# Substitutions in a minibinder against a Lactobacillaceae restriction endonuclease

The target is a restriction endonuclease from Lactobacillaceae, or possibly one domain of it.

Target sequence: MDETEDVDNADNENWKSELIDQLNSFTPGKFESFSRLLISKMGVKIDEKRGKIEFHDHGIDGFGYFESDEFRTTRVAIQSKKFANNSVSEPDIDKFRGVMDSFNAEYGIFITTSYFTDSAKKKAVQGSKSVTLVDGRRIAELVAKYQLHVTPVETFTLDDYYFQKD

Starting binder sequence: GREEREAAVWDLAEAMMERAKEELARAGVATQRAHYRASWAKDDVIDKLKEAVERDPGGLEEHLRRYARRFERRLRRVIREELERLRRQ

The two are predicted to dock like this:
Amino acid sequence: MDETEDVDNADNENWKSELIDQLNSFTPGKFESFSRLLISKMGVKIDEKRGKIEFHDHGIDGFGYFESDEFRTTRVAIQSKKFANNSVSEPDIDKFRGVMDSFNAEYGIFITTSYFTDSAKKKAVQGSKSVTLVDGRRIAELVAKYQLHVTPVETFTLDDYYFQKD
Amino acid sequence: GREEREAAVWDLAEAMMERAKEELARAGVATQRAHYRASWAKDDVIDKLKEAVERDPGGLEEHLRRYARRFERRLRRVIREELERLRRQ
């Protein structure tokens, strides 16, 4: 049973890998525009008056607001990073939390086209303020969910019958 | 208990990723793309491992071994596909 589940259809993941390759090829301005689009679909209103805060080494890209009801507005710090190295690490999360504290952001969203180390993921869930991590896998899921410049298509996957020699 | 099982799963996740980095380098495909594909495969396997451990906590060691083998198969596929991609360039 479990070994047959390892025979994944590569086509199901191929579009996600291609999406990330294309995002990494964007100019910085286009990547920022995409990130703002994605974040707005996630329910965050971007604070245009504060503008973009540039932190070239893992700083905050901007601020937004998450409105939970008519009586509450939650400040959200946002960083999106097209990837320069292989991964986003624990020190990157620590730095982001420090900047969140400086701007009194209650929530943080850290977006990367690549991936977070396991220590970074552990660090993100241990703090008193929530940090949502959005890696390349999650970006692709959200692009599909909100159908951001994609069109769903149907294809076929082979079930385990075809991969069992017996 | 639960904290011990969670720590074991975290330790395996770290070991998987370290193993993946070594294998990608050894195969000559240590590209940015290969690294995030390997990490995604690891995350998928770890998610399923967590579900299996929740359903059967007493089987922790067997689950760790089974899902480590599953990741090795996924990693070999990533390596094969990325090597093929490089040849087509």

All structures and effects on binding described here were predicted by computer, not measured.

## Trial 1: arginine 37 to phenylalanine, serine 39 to alanine

The predicted effect of these substitutions on binding, judged against the starting design, was a reduction. Binder Ser39 had packed against target Tyr115, while Arg37 only grazed target Ser17. The variant could not be placed reliably, so its contacts offered no explanation.

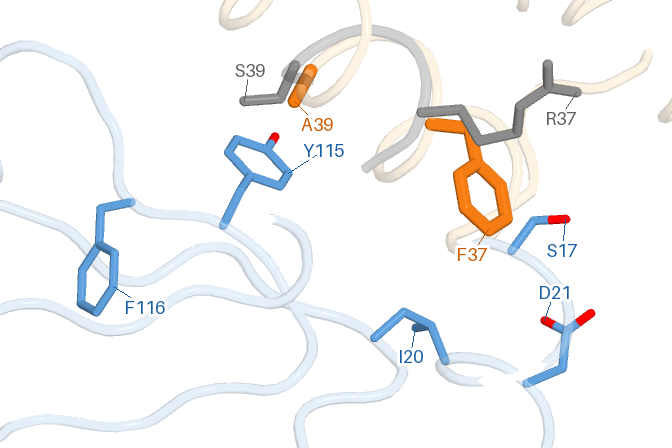
Arginine 37 to phenylalanine and serine 39 to alanine near target Ser17 and Tyr115, with old side chains gray, new ones orange and target residues blue. Here and below, any dashes link polar atoms that lie close in one sampled model; the text follows the consensus of the predictions, so the two can differ.

## Trial 2: alanine 13 to serine, tyrosine 36 to phenylalanine

For this variant, binding was expected to be on par with the working design, still the starting sequence. Binder Ser13 gained a hydrogen bond to target Asp118. Phe36, lacking tyrosine's hydroxyl, lost hydrogen bonds to target Asp21 and the Ser17 backbone but still packed against Ile20 and Ser114. Gain and loss may have cancelled.

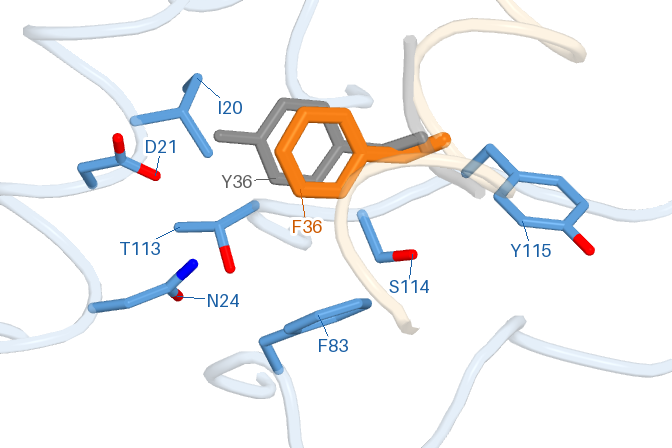
Tyrosine 36 to phenylalanine near target Ile20, Asp21 and Ser114.

## Trial 3: alanine 13 to histidine, arginine 74 to valine

Against the target, this form was predicted to perform worse than the working design. Binder Ala13 and Arg74 had only brushed target Asp118 and Asp6, respectively. Histidine might crowd a spot suited to small residues, but no dependable pose emerged to test that idea.

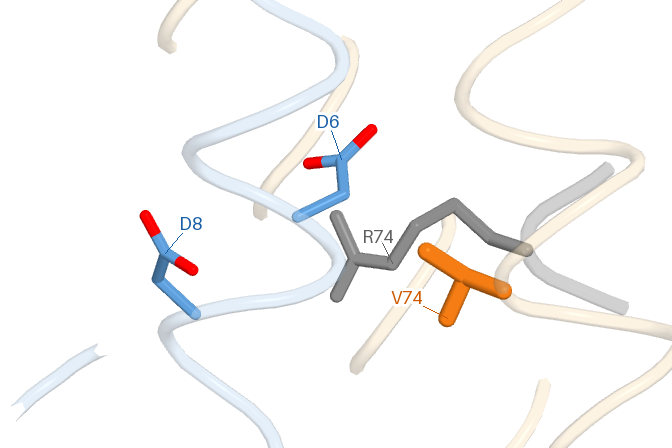
Arginine 74 to valine near target Asp6 and Asp8.

## Trial 4: tyrosine 36 to arginine, arginine 70 to glutamate

With these substitutions, the modelled binder gripped the target about as well as the working design. Arg36 formed a salt bridge with target Asp21 and packed against Ile20, Ser114 and Tyr115. Binder position 70 lost salt bridges to target Asp2 and Glu5 and put a negative charge near Asp6, perhaps offsetting any gain.

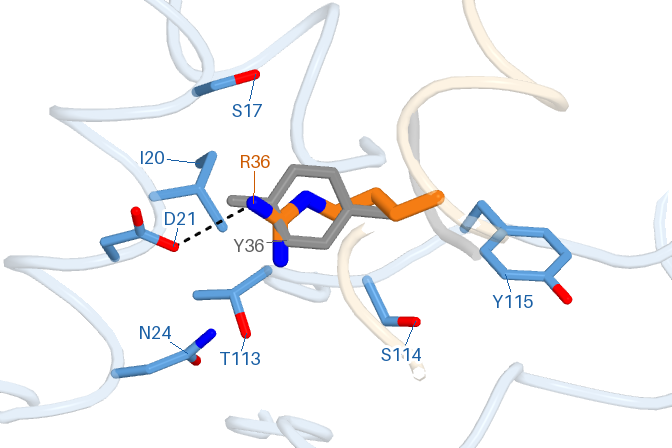
Tyrosine 36 to arginine near target Ile20, Asp21 and Tyr115.

## Trial 5: arginine 37 to alanine, serine 39 to glutamine, aspartate 44 to asparagine, arginine 66 to glycine

Bearing these substitutions, the binder was predicted to bind much less strongly than the working design. The two arginines had made only glancing contacts. Neutral Asn44 could not reproduce Asp44's salt bridge to target Arg137, and Gln39 added bulk where serine had met target Tyr115. Without a trustworthy pose, these remained only possible causes.

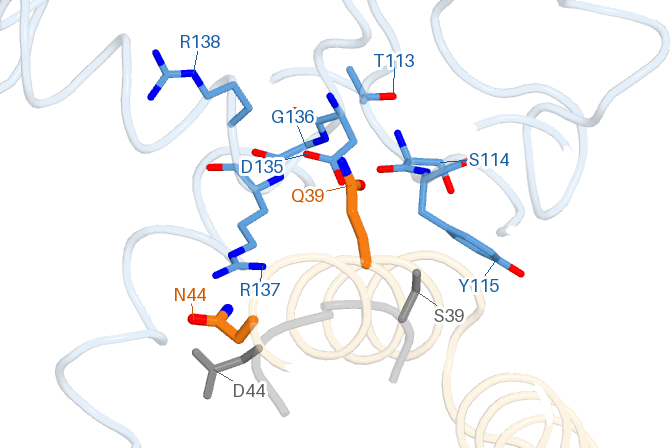
Aspartate 44 to asparagine and serine 39 to glutamine, laid onto the earlier pose near target Arg137 and Tyr115.

## Trial 6: arginine 70 to leucine, arginine 77 to methionine

The computed effect of this pair on binding, relative to the working design, was neutral. Binder Leu70 lost the salt bridges to target Asp2 and Glu5. Met77 traded a hydrogen bond to the target's Asp6 backbone for packing against Ala10. Those polar contacts seemed dispensable, perhaps because water competes for exposed charges.

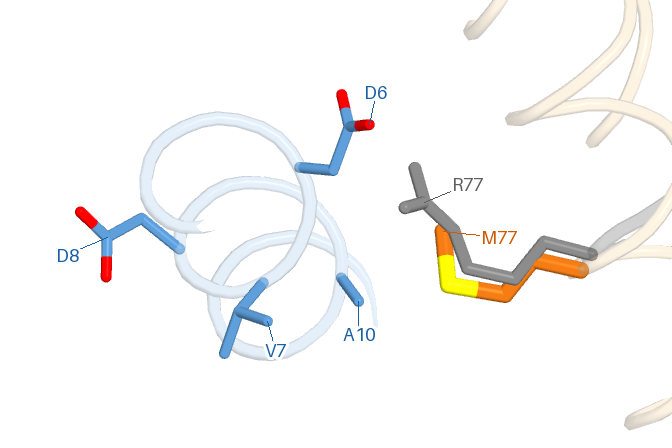
Arginine 77 to methionine near target Asp6 and Ala10.

## Trial 7: glutamine 32 to serine, tyrosine 36 to tryptophan

For this variant, binding was expected to be far stronger than the working design's. Binder Trp36 gave up tyrosine's hydrogen bonds but packed against target Ser17 and Tyr115 as well as Ile20 and Ser114. Ser32 exchanged contacts with target Phe83 and the Asn85 backbone for a hydrogen bond to the Ala84 backbone and packing against Asn85.

The broader ring plausibly covered this patch better, although its contribution could not be separated from serine's. Both substitutions entered the working design.

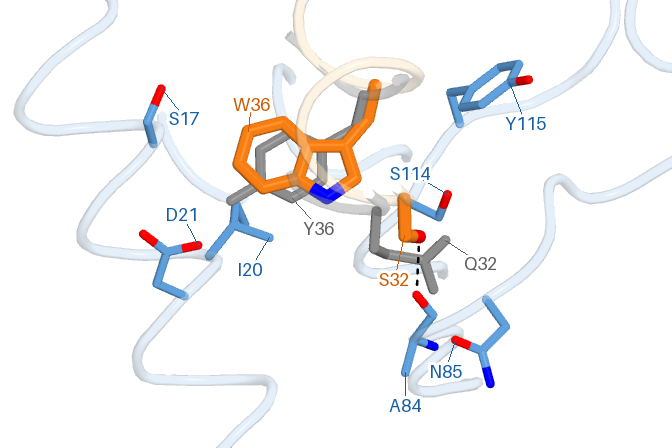
Tyrosine 36 to tryptophan and glutamine 32 to serine near target Ile20, Ala84, Asn85 and Tyr115.

## Trial 8: tryptophan 10 to glutamine, alanine 13 to asparagine, serine 32 to glutamine, tryptophan 40 to lysine

This form was predicted to perform far worse than the new working design, and its placement was uncertain. Binder Trp10 had rested against target Asp118, Lys121 and Lys122, and Trp40 against Glu13, Lys16, Ser17, Ile20, Gly136 and Arg137. Losing both rings probably mattered, since flexible polar side chains offer no comparable flat surface.

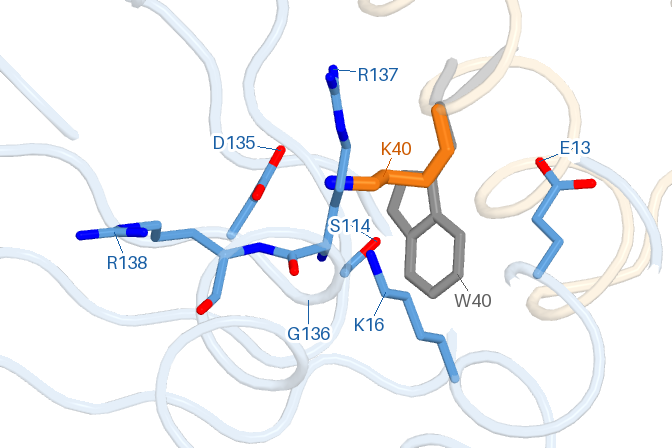
Tryptophan 40 to lysine, laid onto the earlier pose near target Glu13, Lys16 and Arg137.

## Trial 9: histidine 35 to lysine, tryptophan 40 to tyrosine, lysine 48 to leucine, arginine 70 to tyrosine

With these substitutions, the modelled grip was far worse than the working design's. Binder Tyr40 hydrogen-bonded to target Lys16 but no longer packed against Ser17, Ile20 or Gly136. Lys35 largely lost histidine's contact with target Tyr115, and Leu48 made no lasting contact. Tyr70 swapped a salt bridge to target Glu5 for a hydrogen bond to Asn9. The smaller ring at 40 was a likely, though unproven, contributor.

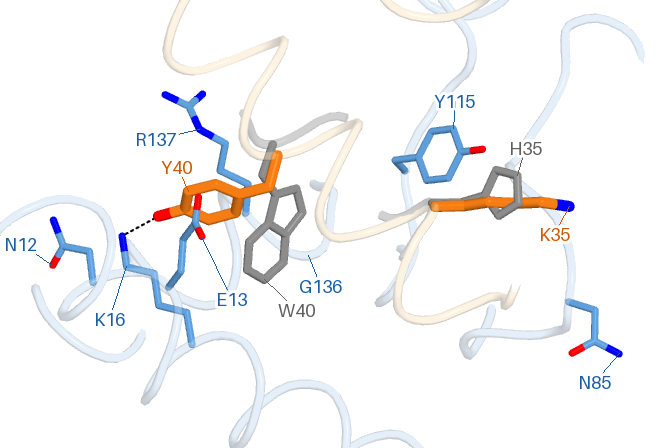
Tryptophan 40 to tyrosine and histidine 35 to lysine near target Lys16, Tyr115 and Arg137.

## Trial 10: glutamate 6 to isoleucine, alanine 13 to serine

Bearing this pair, the binder was predicted to bind much less strongly than the working design. Neither new residue held a steady target contact, yet the pose shifted and binder Trp10 left target Asp118, Lys121 and Lys122. Serine had been tolerated in trial 2, casting suspicion on isoleucine, but the contacts did not explain the shift.

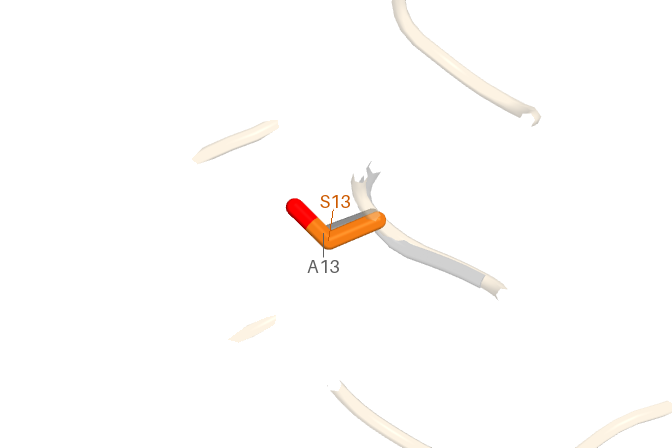
Alanine 13 to serine, with the old binder laid onto the new pose and no target residue close enough to draw.

## Trial 11: tryptophan 10 to phenylalanine, tryptophan 36 to tyrosine, arginine 37 to alanine, alanine 41 to serine

The predicted effect on binding, judged against the working design, was a large reduction. Binder Tyr36 regained its hydrogen bond to target Asp21 but packed only against Ile20. Phe10 lost target Lys121 while picking up Ser119, Ala37 lost a salt bridge to target Glu13, and Ser41 made no steady contact. The result again suggested that broad rings suited this surface.

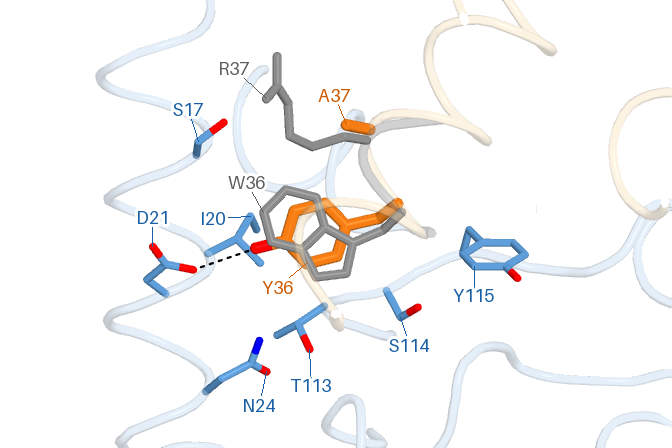
Tryptophan 36 to tyrosine and arginine 37 to alanine near target Ser17, Ile20 and Asp21.

## Trial 12: aspartate 43 to glycine, aspartate 47 to valine

For this variant, binding was expected to be far weaker than the working design's, and no reliable pose was found. Binder Asp43 had paired with target Lys121, despite nearby Asp118 and Asp135, and Asp47 with target Arg137. Losing both salt bridges was one plausible cause. Glycine may also have loosened the binder's second helix.

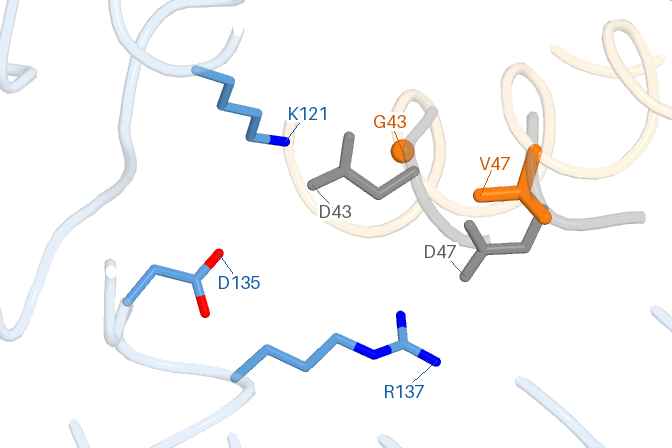
Aspartate 43 to glycine and aspartate 47 to valine near target Lys121, Asp135 and Arg137.

## Trial 13: aspartate 44 to glutamate, arginine 70 to tyrosine, arginine 74 to lysine, arginine 77 to lysine

This form was predicted to perform on a par with the working design. Binder Glu44 lost a hydrogen bond to target Asn9 and approached the like-charged Glu13. Tyr70 exchanged its salt bridge for packing against target Thr4, Lys74 switched from target Glu13 to Asp8, and Lys77 largely lost contact. With Arg73 now pairing with target Glu5, the binder's third helix appeared able to find alternative partners.

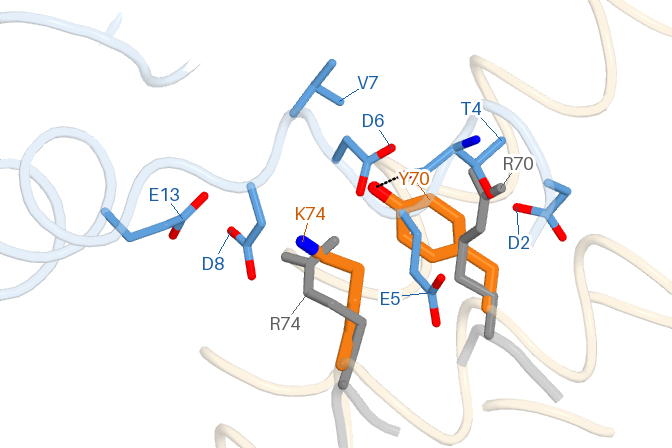
Arginine 70 to tyrosine and arginine 74 to lysine near target Thr4, Glu5, Asp8 and Glu13.

## Trial 14: alanine 13 to serine, histidine 35 to glutamine, lysine 50 to arginine, arginine 80 to alanine

With these substitutions, the modelled binder gripped the target better than the working design. Ser13 hydrogen-bonded to target Asp118, as did the backbone of binder Glu14. Gln35 only skimmed target Tyr115, and positions 50 and 80 had no steady contact before or after. The new hydrogen bonds were a plausible explanation, though serine had brought no net gain in trials 2 and 10. All four substitutions were carried forward.

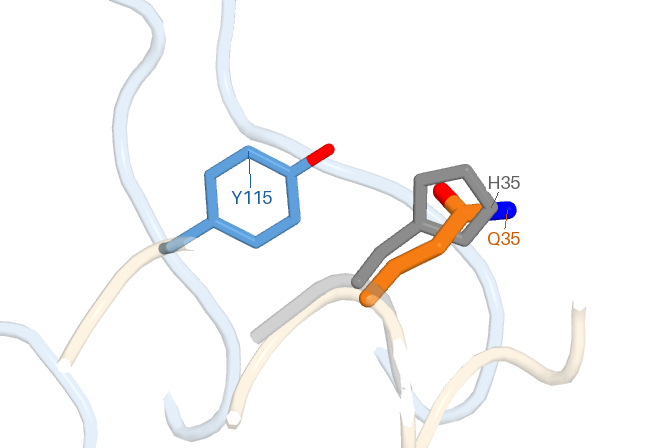
Histidine 35 to glutamine beside target Tyr115.

## Trial 15: serine 13 to proline, arginine 70 to serine

Bearing this pair, the binder was predicted to bind much less strongly than the updated working design. Both hydrogen bonds to target Asp118 disappeared, along with binder Trp10's packing against target Asp118 and Lys121. Ser70 lost the salt bridge to target Glu5, but that position had tolerated replacement before. Proline, which lacks a hydroxyl and disrupts helices, was the likelier cause.

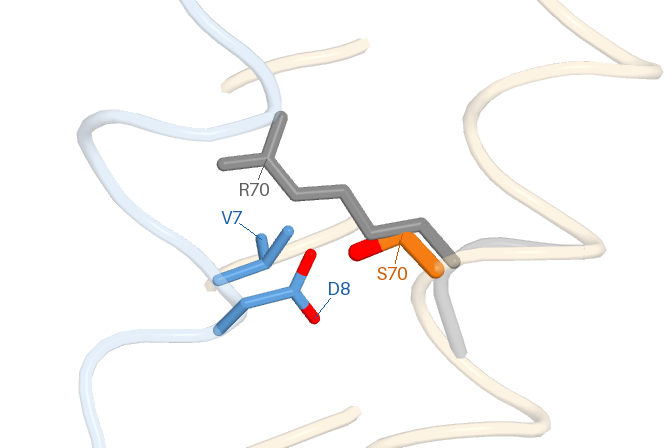
Arginine 70 to serine near target Val7 and Asp8, with the old binder laid onto the new pose.

## Trial 16: glutamate 14 to lysine, arginine 33 to glutamine, tyrosine 67 to tryptophan, arginine 77 to asparagine

The computed effect on binding, relative to the working design, was a large reduction. Binder Arg33 had made a hydrogen bond to target Ser17 and a salt bridge to Asp21, the latter impossible for neutral glutamine. Glu14 had engaged target Asp118, Arg77 had touched target Asp6 and Ala10, and Tyr67 had no steady contact. The pose was too uncertain to assign a cause.

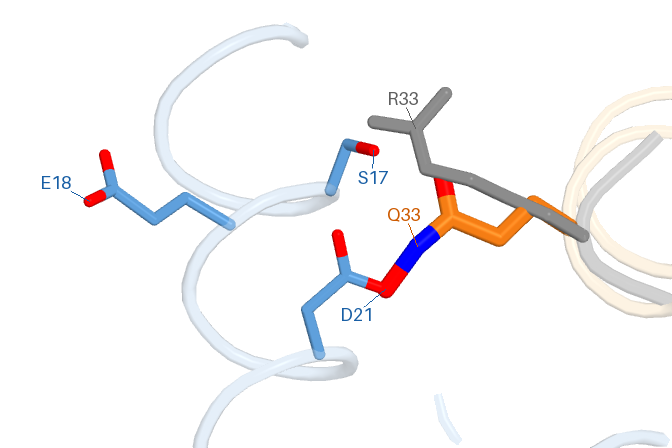
Arginine 33 to glutamine near target Ser17, Glu18 and Asp21.

## Trial 17: tryptophan 10 to arginine, arginine 85 to methionine

For this variant, binding was expected to be far weaker than the working design's. Binder Arg10 replaced tryptophan's packing with a positive charge beside target Lys122, and Glu14's backbone hydrogen bond to target Asp118 vanished. Met85 lost a salt bridge to target Asp21. Lost packing, repulsion and the missing salt bridge could all have contributed.

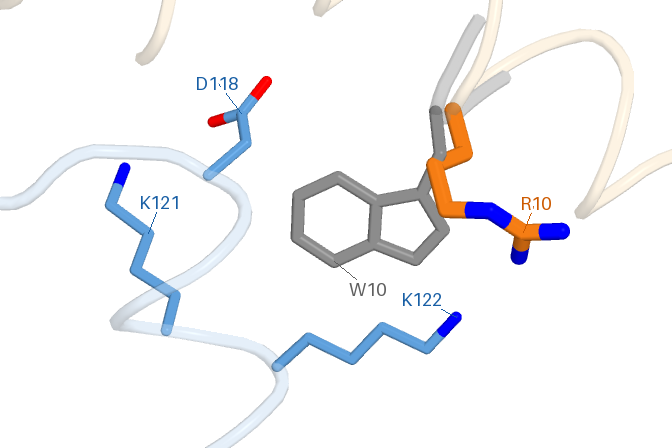
Tryptophan 10 to arginine near target Asp118, Lys121 and Lys122.

## The final design

The best design came from trial 14 and carried Ser13, Ser32, Gln35, Trp36, Arg50 and Ala80. It was predicted to bind far better than the starting design, with a confidently modelled interface.

Final binder sequence: GREEREAAVWDLSEAMMERAKEELARAGVATSRAQWRASWAKDDVIDKLREAVERDPGGLEEHLRRYARRFERRLRRVIAEELERLRRQ

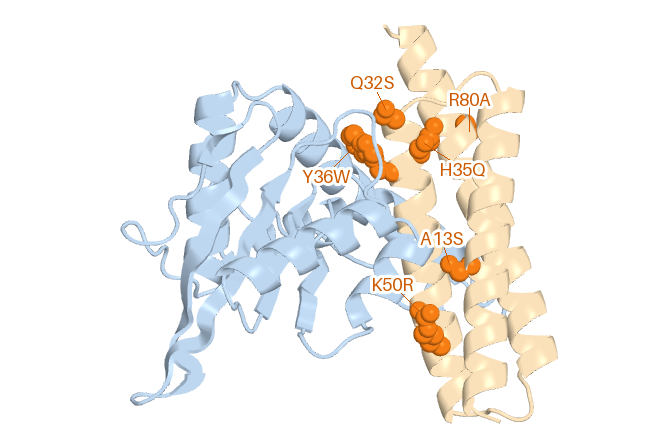
The final complex, with the target pale blue, the binder pale orange and side chains that differ from the start as orange spheres.

## What the target wants from a binder

Because substitutions always came in groups, these preferences were inferred from patterns across trials. The predictions favored three binder tryptophans: Trp10 against target Asp118, Lys121 and Lys122; Trp36 against target Ile20, Ser114 and Tyr115; and Trp40 against target Lys16, Ser17, Ile20, Gly136 and Arg137.

Around these rings, they favored small residues at binder positions 13 and 39, with Ser13 hydrogen-bonding to target Asp118 and Ser39 resting against Tyr115. They also favored keeping complementary charges: binder Asp43 and Asp47 facing target Lys121 and Arg137, and binder Arg33 and Arg85 facing target Asp21. Binder positions 70 and 77 seemed more forgiving.

The changes to avoid, on these predictions, were smaller rings or flexible polar residues in place of the tryptophans, proline or bulk at position 13, and removal of the acids on the binder's second helix.